Notes on a helical minibinder against a LysR substrate-binding domain protein

The target is a LysR substrate-binding domain-containing protein from Micrococcales. The site is a long helical surface with two characters. Its middle is greasy and finely textured, with many alanines, some valines and an exposed phenylalanine. Its edges are polar, with a histidine, a glutamine and several glutamates and arginines, and a proline-rich loop closes one end. A binder must bury hydrophobic surface against shallow features without stranding charge or overfilling small gaps. The structures and the binding outcomes described here are all computed, and however plausible they look, none has been measured.

Target sequence: MERRRTGAVLTEAGRAFLLHARTAMAQVKAAEREVADWRDHGMVTLRIGTFASAGARLLPRALAALGAGSRVRVELFEGEIWELESRLAEGELHCALLYDLGTDPGISGAEAANLREVVLEHEPFQVLLGQDHPAAGSGPVDLADLAADGWIRARNLLEAGERALMAGCGAAGFEPRTLLHSDDYGLIHAFVEAGVGVALVVPSAVDHRARVAMVPAAQDLGMRRVRFVSRLSPRPPVIDELERLLVAHSGGA

Starting binder sequence: MKELVKELKEAKEAFEKQFEKGLEEFIKKNNGEVSEEILEKYLKIFDEGAERWLKLIEEVEKS

In silico complex, binder last:
């Protein structure tokens, strides 16, 4: 195997090996940030990542309770799951709310020794239809009956809900026709309510004031799993309290 | 400040353990799949991290 003078070919084995080094350097970066935060503010700065719906539903109540009992400065980053995972892995965040499929593997690989994971919720994926849609109001919908409908799909094709949609439509024998890519639930509800498109959702994302129906699919769409993931080191003690509050407020999984 | 020092010690241990784990896997599984150039890069990253730990500890000890 010939290697070019300008750079080494990076194999899968080489990437796995270097991941140990990158994971180790995340500890340095996290420690440096912790010291800087203490220097600048004289107290713990808790850096939390979240995705939008969890940020709106789970985090505010837990943070309000945390602030009443602890002297802590909170900085929030809201982003896509891949951004949250990256910032957590690189030591920029102490912890994050993440979601995936219930069948996805948990924390694994070189990073597993430095992270703690707690499952907060499981919610089934279901189909969001306009209230006047022919499939609304009956039992489970066969996704094949929606093959002619336009789907509102996630912007990130690797996102858990998008993967669930593709697997479900594949099991039903078709590929979903794309109306648009959007992660804005206000926009999703508006198009679905008007009967222009259909979407995959979880119950917690539905606006019950909208003229929509949420129905299960005949195909197994699986569950969205919401997790709280935190660094084991550095680990300000306030993270344990935040975790307890999130578990207490999550309503049971 | 006491709590910060404890957290830094634990993070430094995690850094060292992760690096040792990578080397152990290299030694155990080296079939020529990881080039000498990649190993050299790995060791440079460790040296950079060690230097940054020295600077960080000095900063904390001055405050």
């Amino acid at each position: 195997m010939e290697r070019r003078r300008t750079g080494a070919v990076l194999t899968e084995a080489g990437r796995a090996f270097l991941l140990h080094a990158r994971t180790a350097m995340a500890q340095v970066k996290a420690a440096e940030r912790e010291v800087a935060d203490w220097r600048d503010h004289g107290m713990v700065t808790l850096r939390i990542g979240t995705f939008a719906s969890a940020g709106a539903r789970l985090l505010p109540r837990a943070l309000a309770a945390l602030g009443a009992g602890s002297r802590v400065r909170v900085e929030l980053f809201e982003g896509e799951i891949w951004e949250l995972e990256s910032r957590l892995a690189e030591g920029e965040l102490h912890c994050a709310l993440l979601y995936d499929l219930g069948t996805d593997p948990g924390i694994s690989g070189a990073e597993a020794a430095n992270l703690r994971e707690v499952v907060l919720e499981h919610e089934p994926f279901q189909v969001l239809l306009g209230q006047d849609h022919p499939a609304a109001g009956s039992g489970p919908v066969d996704l094949a009956d929606l093959a002619a409908d336009g789907w509102i799909r996630a912007r990130n094709l690797l996102e858990a809900g998008e993967r669930a949609l593709m697997a479900g439509c594949g099991a039903a024998g078709f590929e979903p026709r794309t109306l648009l890519h959007s992660d804005d639930y206000g926009l999703i509800h508006a198009f679905v309510e008007a009967g222009v498109g259909v979407a995959l959702v979880v119950p917690s994302a539905v606006d019950h004031r909208a003229r929509v129906a949420m129905v299960p699919a005949a195909q197994d769409l699986g569950m969205r799993r919401v997790r709280f993931v935190s660094r084991l080191s550095p680990r300000p003690p306030v993270i344990d309290e935040l975790e307890r509050l999130l578990v207490a407020h999550s309503g049971g999984a | 400040m006491k709590e910060l020092v404890k957290e830094l010690k634990e993070a430094k241990e995690a850094f060292e353990k992760q690096f040792e784990k990578g080397l152990e896997e290299f030694i155990k599984k080296n079939n020529g799949e990881v080039s000498e150039e990649i190993l050299e890069k790995y060791l440079k990253i460790f040296d950079e991290g060690a230097e940054r730990w020295l600077k960080l500890i000095e900063e904390v000890e001055k405050s």

The 63-residue binder lays two helices on this surface. In the starting model, helix 1 runs from the target's loop at Pro237, past Val35, Ala24 and His20, to Phe17. Helix 2 returns alongside it, with Tyr42 near Phe17 and Trp53 on Val28 and Ala31. Two salt bridges, binder Arg52 to target Glu32 and binder Glu59 to target Arg39, flank the greasy core.

1. Versus the running best, here the starting design, Ala11 to Thr with Gln18 to Gly is predicted to bind far worse. Both residues sit on helix 1. Ala11 rests on target Ser233, while Thr11 shifts to Gln27. Gln18 hydrogen-bonds to His20, Asn114 and the backbone of Ala110, and covers Thr23 and Ala24; Gly18 keeps only a faint touch on His20. The likely reason is that glycine has no side chain to replace those contacts, though the pairing leaves the share of Thr11 open. Neither substitution is kept.

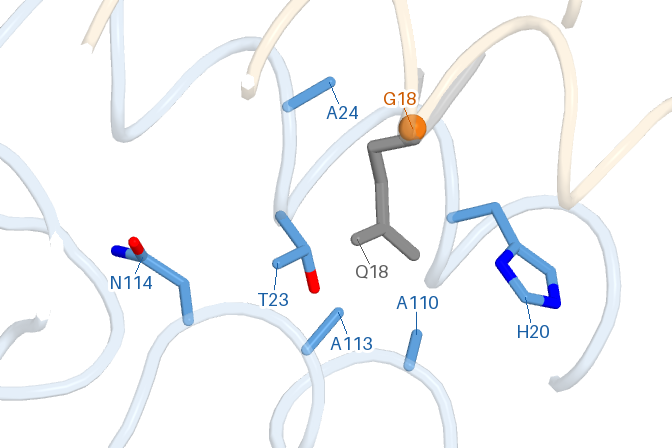
Gln18 to Gly, old side chain gray, new residue orange, with target His20, Thr23, Ala24, Ala110, Ala113 and Asn114 in blue. Throughout, dashed lines are the polar contacts of just the one model drawn; the text counts only contacts that most of the models share.

2. Next come Ala11 to Gln and Phe26 to Val, both on helix 1. Predicted call: the pair reduces binding, and the starting design stands. Gln11 has only glancing contact with Gln27, Ala31, Glu34, Ser233 and Pro234. Val26 still reaches Phe17 and adds Ala13 and Ala16, but elsewhere Glu7 loses Arg235 and Gln18 loses its packing on His20. Perhaps valine, smaller and not aromatic, is a weaker partner for Phe17 than phenylalanine; the variant does not separate that from the effect of Gln11.

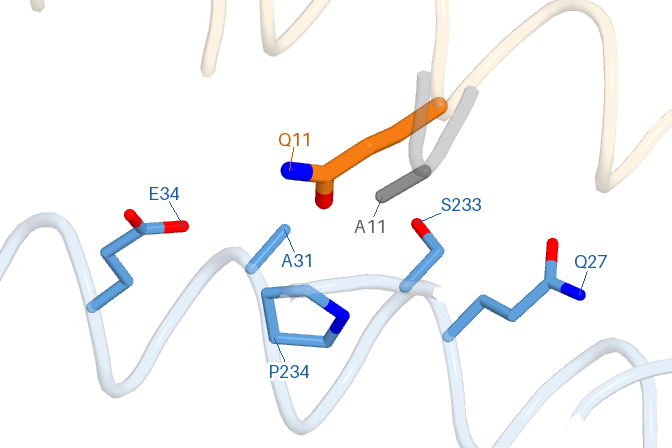
Ala11 to Gln, with target Gln27, Ala31, Glu34, Ser233 and Pro234.

3. If the binder undergoes Glu3 to Phe and Gly49 to Tyr, its complex with the target is predicted to form far less readily. Glu3, near the start of helix 1, lies against Pro237; Gly49, on helix 2, grazes Met25 and Val28. The model no longer places either new residue reliably. Both substitutions add a large aromatic ring, and a plausible reading is that the close fit at one or both places has no room for it. The starting design remains the running best.

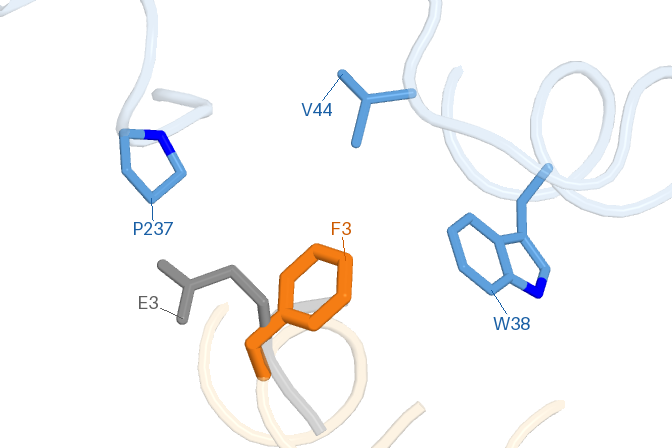
Glu3 to Phe, with target Trp38, Val44 and Pro237.

4. Under Glu25 to Ala and Glu33 to Gln, the predicted affinity of this binder moves downward. Glu25, late in helix 1, hydrogen-bonds to target His20, and Ala25 has no lasting contact. Glu33, in the loop between the helices, only skims Thr11 and Ala13, and Gln33 loses even that. Lys21 also gives up its packing on His20. The loss of a polar partner for His20 probably matters more than the loop change, but the two are not tested apart. Both are dropped.

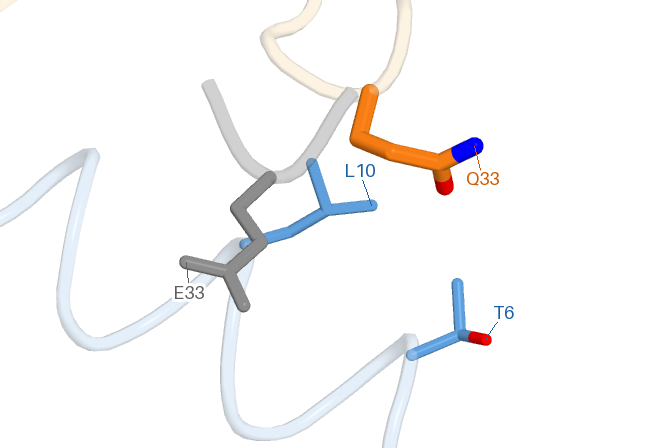
Glu33 to Gln, the old binder laid onto the new pose, with target Thr6 and Leu10.

5. A change is made to the binder: Glu10 to Gln, Tyr42 to Phe and Val60 to Phe. The predicted outcome for binding is a steep decline. Gln10 gains a hydrogen bond from its own backbone to Ser233, and Phe42 stays on Phe17 and Ala21 but leaves His20. On helix 2, Phe60 makes only slight contact with Val35 and Arg39 where Val60 packed on Val35, and neighboring Glu59 loses its salt bridge to Arg39. That lost charge pair may be a large part of the cost. The starting design is retained.

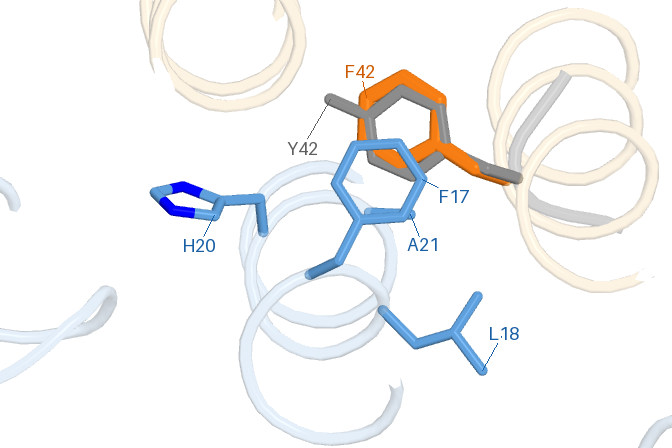
Tyr42 to Phe, with target Phe17, Leu18, His20 and Ala21.

6. With Ser35 to Arg, Gly49 to Asn and Val60 to Ile in place, predicted binding falls sharply. Ser35, in the loop, has no lasting contact beforehand; Gly49 brushes Met25 and Val28; Val60 packs on Val35. None of the three new residues is placed dependably, so there are no new contacts to compare, and the old ones do not explain so large a drop. The running best is unchanged.

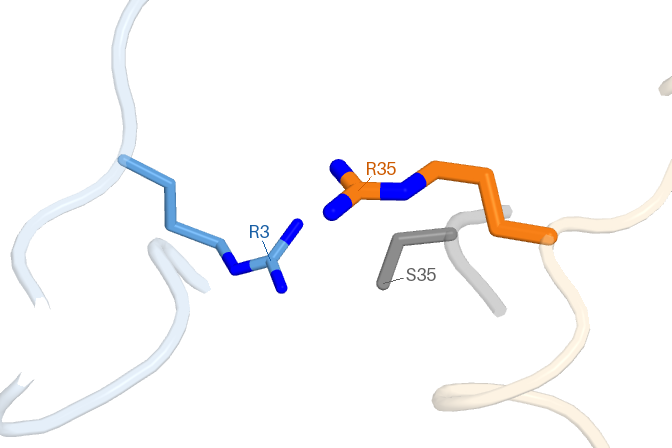
Ser35 to Arg, the variant laid onto the earlier design's pose, with target Arg3.

7. Versus the running best, Gln18 to Ile, Lys21 to Arg and Ile38 to Met together are predicted to bind worse. Ile18 still covers His20, Thr23 and Ala24 but makes none of Gln18's hydrogen bonds. Arg21 stays on His20 as Lys21 did. On helix 2, Met38 leaves Phe17 and Leu18 for Gly14, and Leu39 also loses Phe17. One probable factor is that isoleucine fills the space at 18 but cannot satisfy the polar groups there. None of the three is carried forward.

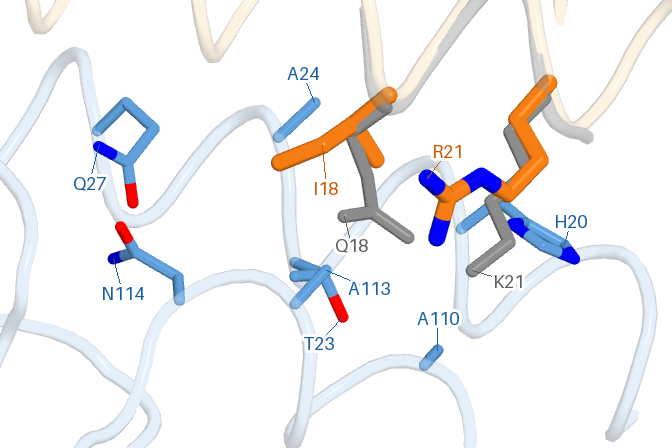
Gln18 to Ile and Lys21 to Arg, with target His20, Thr23, Ala24, Gln27, Ala110, Ala113 and Asn114.

8. This variant pairs Glu7 to Leu on helix 1 with Trp53 to Ile on helix 2. Predicted call: it reduces binding by a wide margin. Glu7 sits near target Glu34, a like charge, and packs on Arg235 and Pro236; Leu7 removes the charge and keeps both packing contacts. Trp53 lies across Val28 and Ala31, whereas Ile53 reaches only Val28. The smaller side chain at 53 is the likelier culprit, though this is an inference from a pair. The starting design holds.

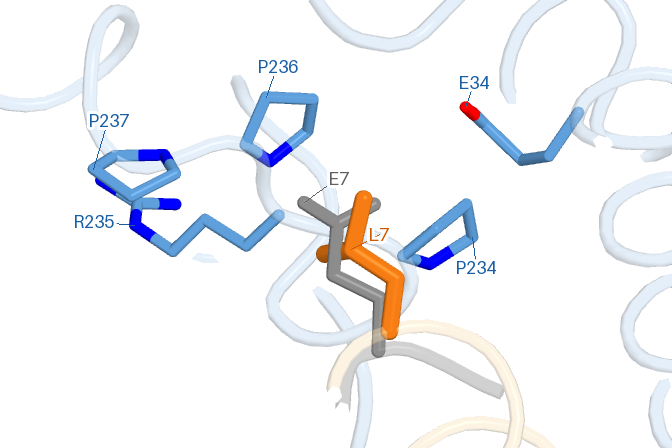
Glu7 to Leu, with target Glu34, Pro234, Arg235, Pro236 and Pro237.

9. If the binder undergoes Glu7 to Val, Phe15 to His and Ile45 to Leu, its complex with the target is predicted to form more readily. Val7 packs on Pro234 and Arg235, with no negative charge facing Glu34. His15 keeps Phe15's packing on Ala24 and Val28, and adds a side-chain hydrogen bond to the backbone of Ala24 and one from its own backbone to Gln27. Leu45 holds the same place on Ala21 and Met25. The polar gain at 15 may help, but credit is shared among the three. All are carried forward in a new running best.

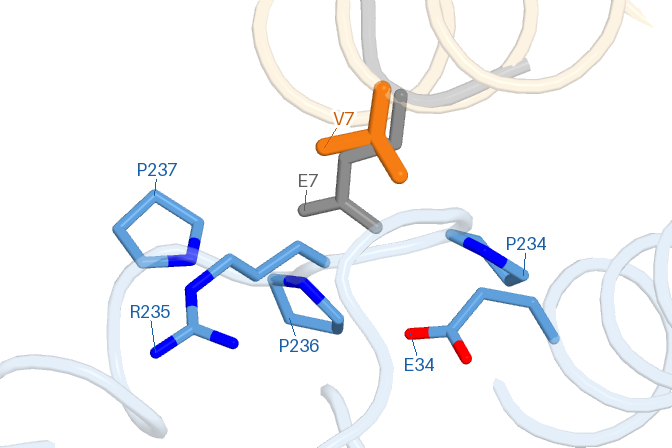
Glu7 to Val, with target Glu34, Pro234, Arg235, Pro236 and Pro237.

10. Under Glu3 to Gln, Gln18 to Arg and Tyr42 to His, the predicted affinity of this binder moves far downward. In the running best, Glu3 packs on Pro237, Gln18 hydrogen-bonds to His20 and the backbone of Ala110, and Tyr42 packs on Phe17 and Ala21. The model gives no trustworthy position for any of the replacements. Arginine's length and charge may suit position 18 poorly, but three simultaneous changes prevent a firm assignment. The variant is set aside.

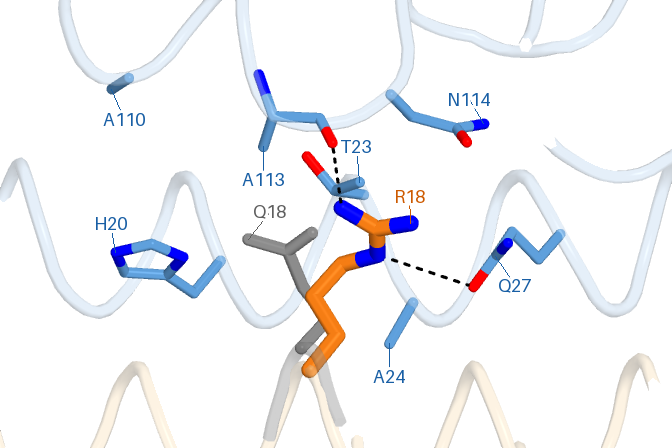
Gln18 to Arg, with target His20, Thr23, Ala24, Gln27, Ala110, Ala113 and Asn114.

11. A change is made to the binder: Ala14 to Glu on helix 1 and Tyr42 to Leu on helix 2. The predicted outcome for binding is a large decline. Ala14 lies lightly against Gln27 and Ser233, and Tyr42 covers Phe17 and Ala21. Neither Glu14 nor Leu42 settles into a reliable position. Leucine lacks the aromatic ring that faces Phe17, which could contribute, as could the new bulk and charge at 14. The running best is kept.

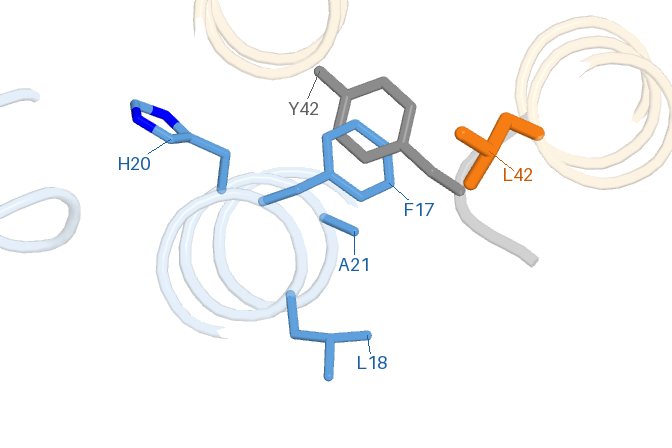
Tyr42 to Leu, with target Phe17, Leu18, His20 and Ala21.

12. With Phe26 to Arg, Glu37 to Pro and Ile38 to Gln in place, predicted binding falls heavily. Phe26 packs on Phe17, Glu37 on Gly7, and Ile38 on Leu10 and Leu18; the model cannot place their replacements with any assurance. Proline tends to disrupt a helix, so Pro37 on helix 2 is one likely source of trouble, alongside two hydrophobic residues turned polar. The three are not separated, and none is retained.

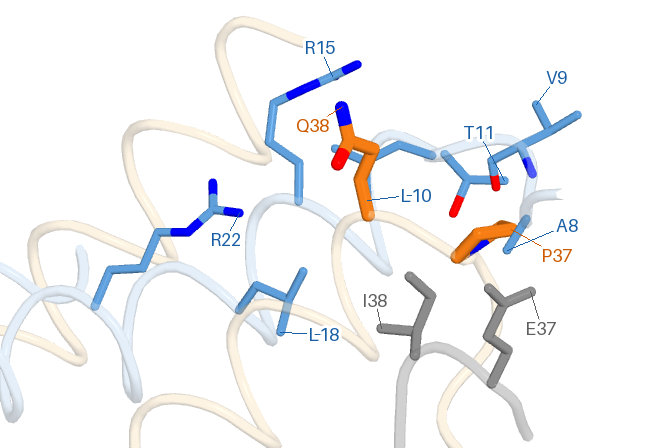
Ile38 to Gln and Glu37 to Pro, the variant laid onto the earlier design's pose, with target Ala8, Val9, Leu10, Thr11, Arg15, Leu18 and Arg22.

13. Versus the running best, Gln18 to Asp with Tyr42 to Phe is predicted to bind much worse. Gln18 supplies hydrogen bonds to His20 and the backbone of Ala110 while packing on Thr23 and Ala24; Tyr42 rests on Phe17 and Ala21. Neither new residue has a dependable pose. Aspartate is shorter than glutamine and charged, a probable handicap on this mixed surface, but Phe42 may share the blame. The running best does not change.

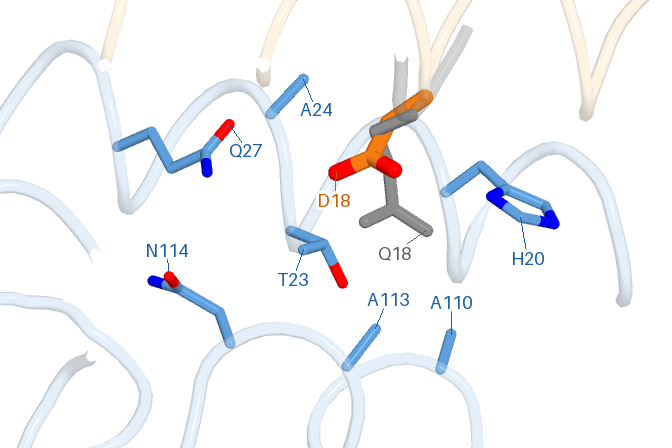
Gln18 to Asp, with target His20, Thr23, Ala24, Gln27, Ala110, Ala113 and Asn114.

14. Next are Gln18 to Thr and Phe19 to Leu, neighbors on helix 1. Predicted call: the pair enhances binding. Thr18 keeps the packing on His20, Thr23 and Ala24, and exchanges Gln18's hydrogen bonds for one to Gln27. Leu19 stays on Ala21 and Ala24 but gives up Met25. Phe26 gains Ala13 and Gly14, while Val34 loses Ala13 and Phe17. Threonine's compact side chain, part greasy and part polar, plausibly suits this patch, though Leu19 may also contribute. Both join the running best.

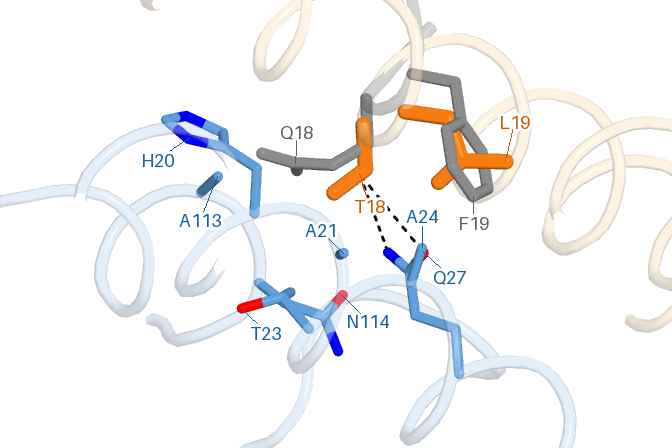
Gln18 to Thr and Phe19 to Leu, with target His20, Ala21, Thr23, Ala24, Gln27, Ala113 and Asn114.

15. If the binder undergoes Met1 to Tyr and Glu25 to Asp, its complex with the target is predicted to form far less readily. Tyr1 grazes Trp38 just as Met1 does. Asp25 hydrogen-bonds to His20, where Glu25 in the running best packs on it. On paper that looks like an even trade, so the contacts do not account for the size of the loss. Both substitutions are discarded.

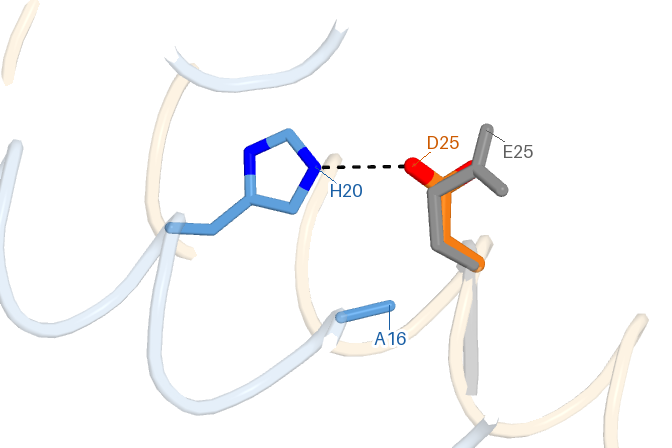
Glu25 to Asp, with target Ala16 and His20.

16. Under Leu19 to Tyr, Glu25 to Ile and Phe26 to Trp, the predicted affinity of this binder drops a long way. Leu19 packs on Ala21 and Ala24, Glu25 on His20, and Phe26 on Ala13, Gly14 and Phe17. No replacement is positioned with confidence. Tyrosine and tryptophan are both larger than what they replace, so crowding against these small target residues is a fair guess, with the loss of Glu25 a further possibility. The running best stays.

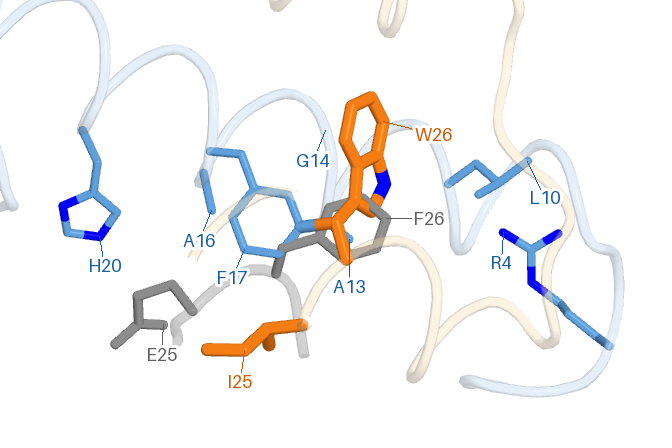
Phe26 to Trp and Glu25 to Ile, with target Arg4, Leu10, Ala13, Gly14, Ala16, Phe17 and His20.

17. A change is made to the binder: Ala11 to Met on helix 1 and Asn30 to Tyr in the loop. The predicted outcome for binding is a pronounced decline. Met11 gathers more neighbors, Ala30, Ala31, Glu34 and Pro234, but leaves Ser233. Tyr30 packs on Glu12 and Ala13. Meanwhile Glu3 loses Pro237, Val7 loses Arg235, and His15 loses its backbone hydrogen bond to Gln27. The longer side chain at 11 may push helix 1 off its better fit. The variant is not adopted.

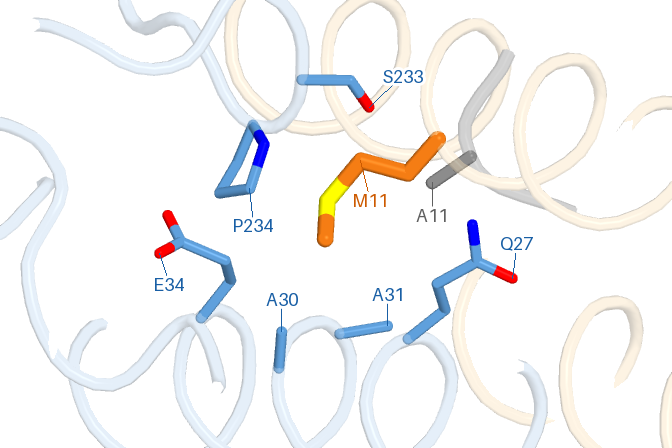
Ala11 to Met, with target Gln27, Ala30, Ala31, Glu34, Ser233 and Pro234.

18. With Ala11 to Met and Phe26 to Leu in place, predicted binding falls by a large amount. Met11 again trades Ser233 for Ala30, Ala31 and Glu34, and Val7 again loses Arg235. Leu26 touches only Ala13, without the Gly14 and Phe17 contacts of Phe26. His15 swaps its backbone hydrogen bond to Gln27 for a side-chain one and loses Val28. Losing the aromatic contact with Phe17 probably adds to the cost of Met11. The running best is unchanged.

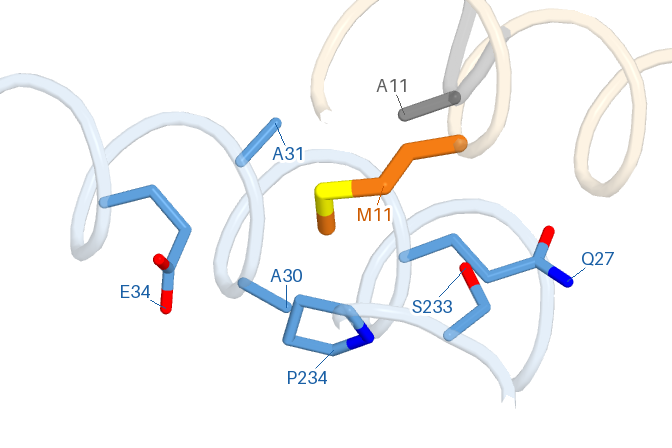
Ala11 to Met, with target Gln27, Ala30, Ala31, Glu34, Ser233 and Pro234.

The overall best is therefore the variant with Thr18 and Leu19 added to Val7, His15 and Leu45. It is predicted to bind far better than the starting design, with a confidently modeled interface.

Final binder sequence: MKELVKVLKEAKEAHEKTLEKGLEEFIKKNNGEVSEEILEKYLKLFDEGAERWLKLIEEVEKS

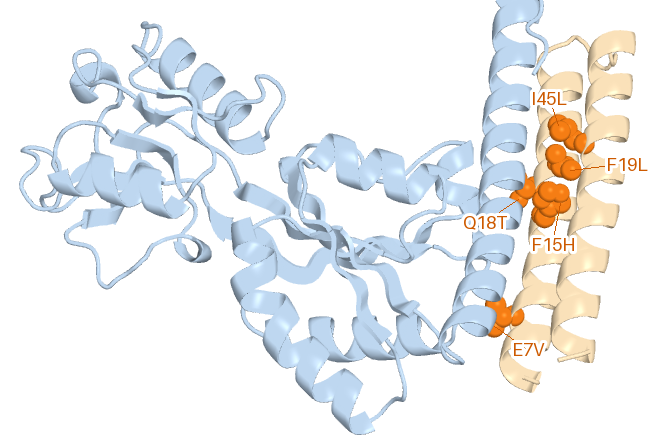
The whole final complex, target pale blue and binder pale orange, with the side chains that differ from the start as orange spheres.

What this target wants, as far as the predictions go, is a close-fitting greasy face with modest polar contacts at its rim. Position 18 is the best explored: threonine, compact and able to hydrogen-bond, is favored over glutamine, while glycine, isoleucine, arginine and aspartate all appear in weaker variants. Position 26 favors phenylalanine against Phe17, since valine, leucine, tryptophan and arginine each come with a loss. Position 11 favors alanine beside Ser233 and Pro234; threonine, glutamine and methionine all accompany declines, even when methionine makes more contacts.

Other preferences are less certain. Tyrosine is favored at 42, as every replacement there falls in a losing combination, and glutamate at 25 near His20 for the same reason. At 7, valine appears in a winning set and removes the like charge near Glu34, but leucine does so too in a losing one, so losing the charge is not shown to be enough. Histidine at 15 and leucine at 19 and 45 are supported only as members of winning groups. Trp53 on Val28 and Ala31 looks worth keeping, and so do the salt bridges from Arg52 to Glu32 and Glu59 to Arg39, though neither bridge is tested directly.

The predictions favor avoiding large aromatics at 3 and 49, new charge at 14 or 18, and proline within helix 2. They also caution against counting contacts as a guide: several variants gain neighbors and still fare worse. A sensible next step is to test the grouped substitutions one at a time.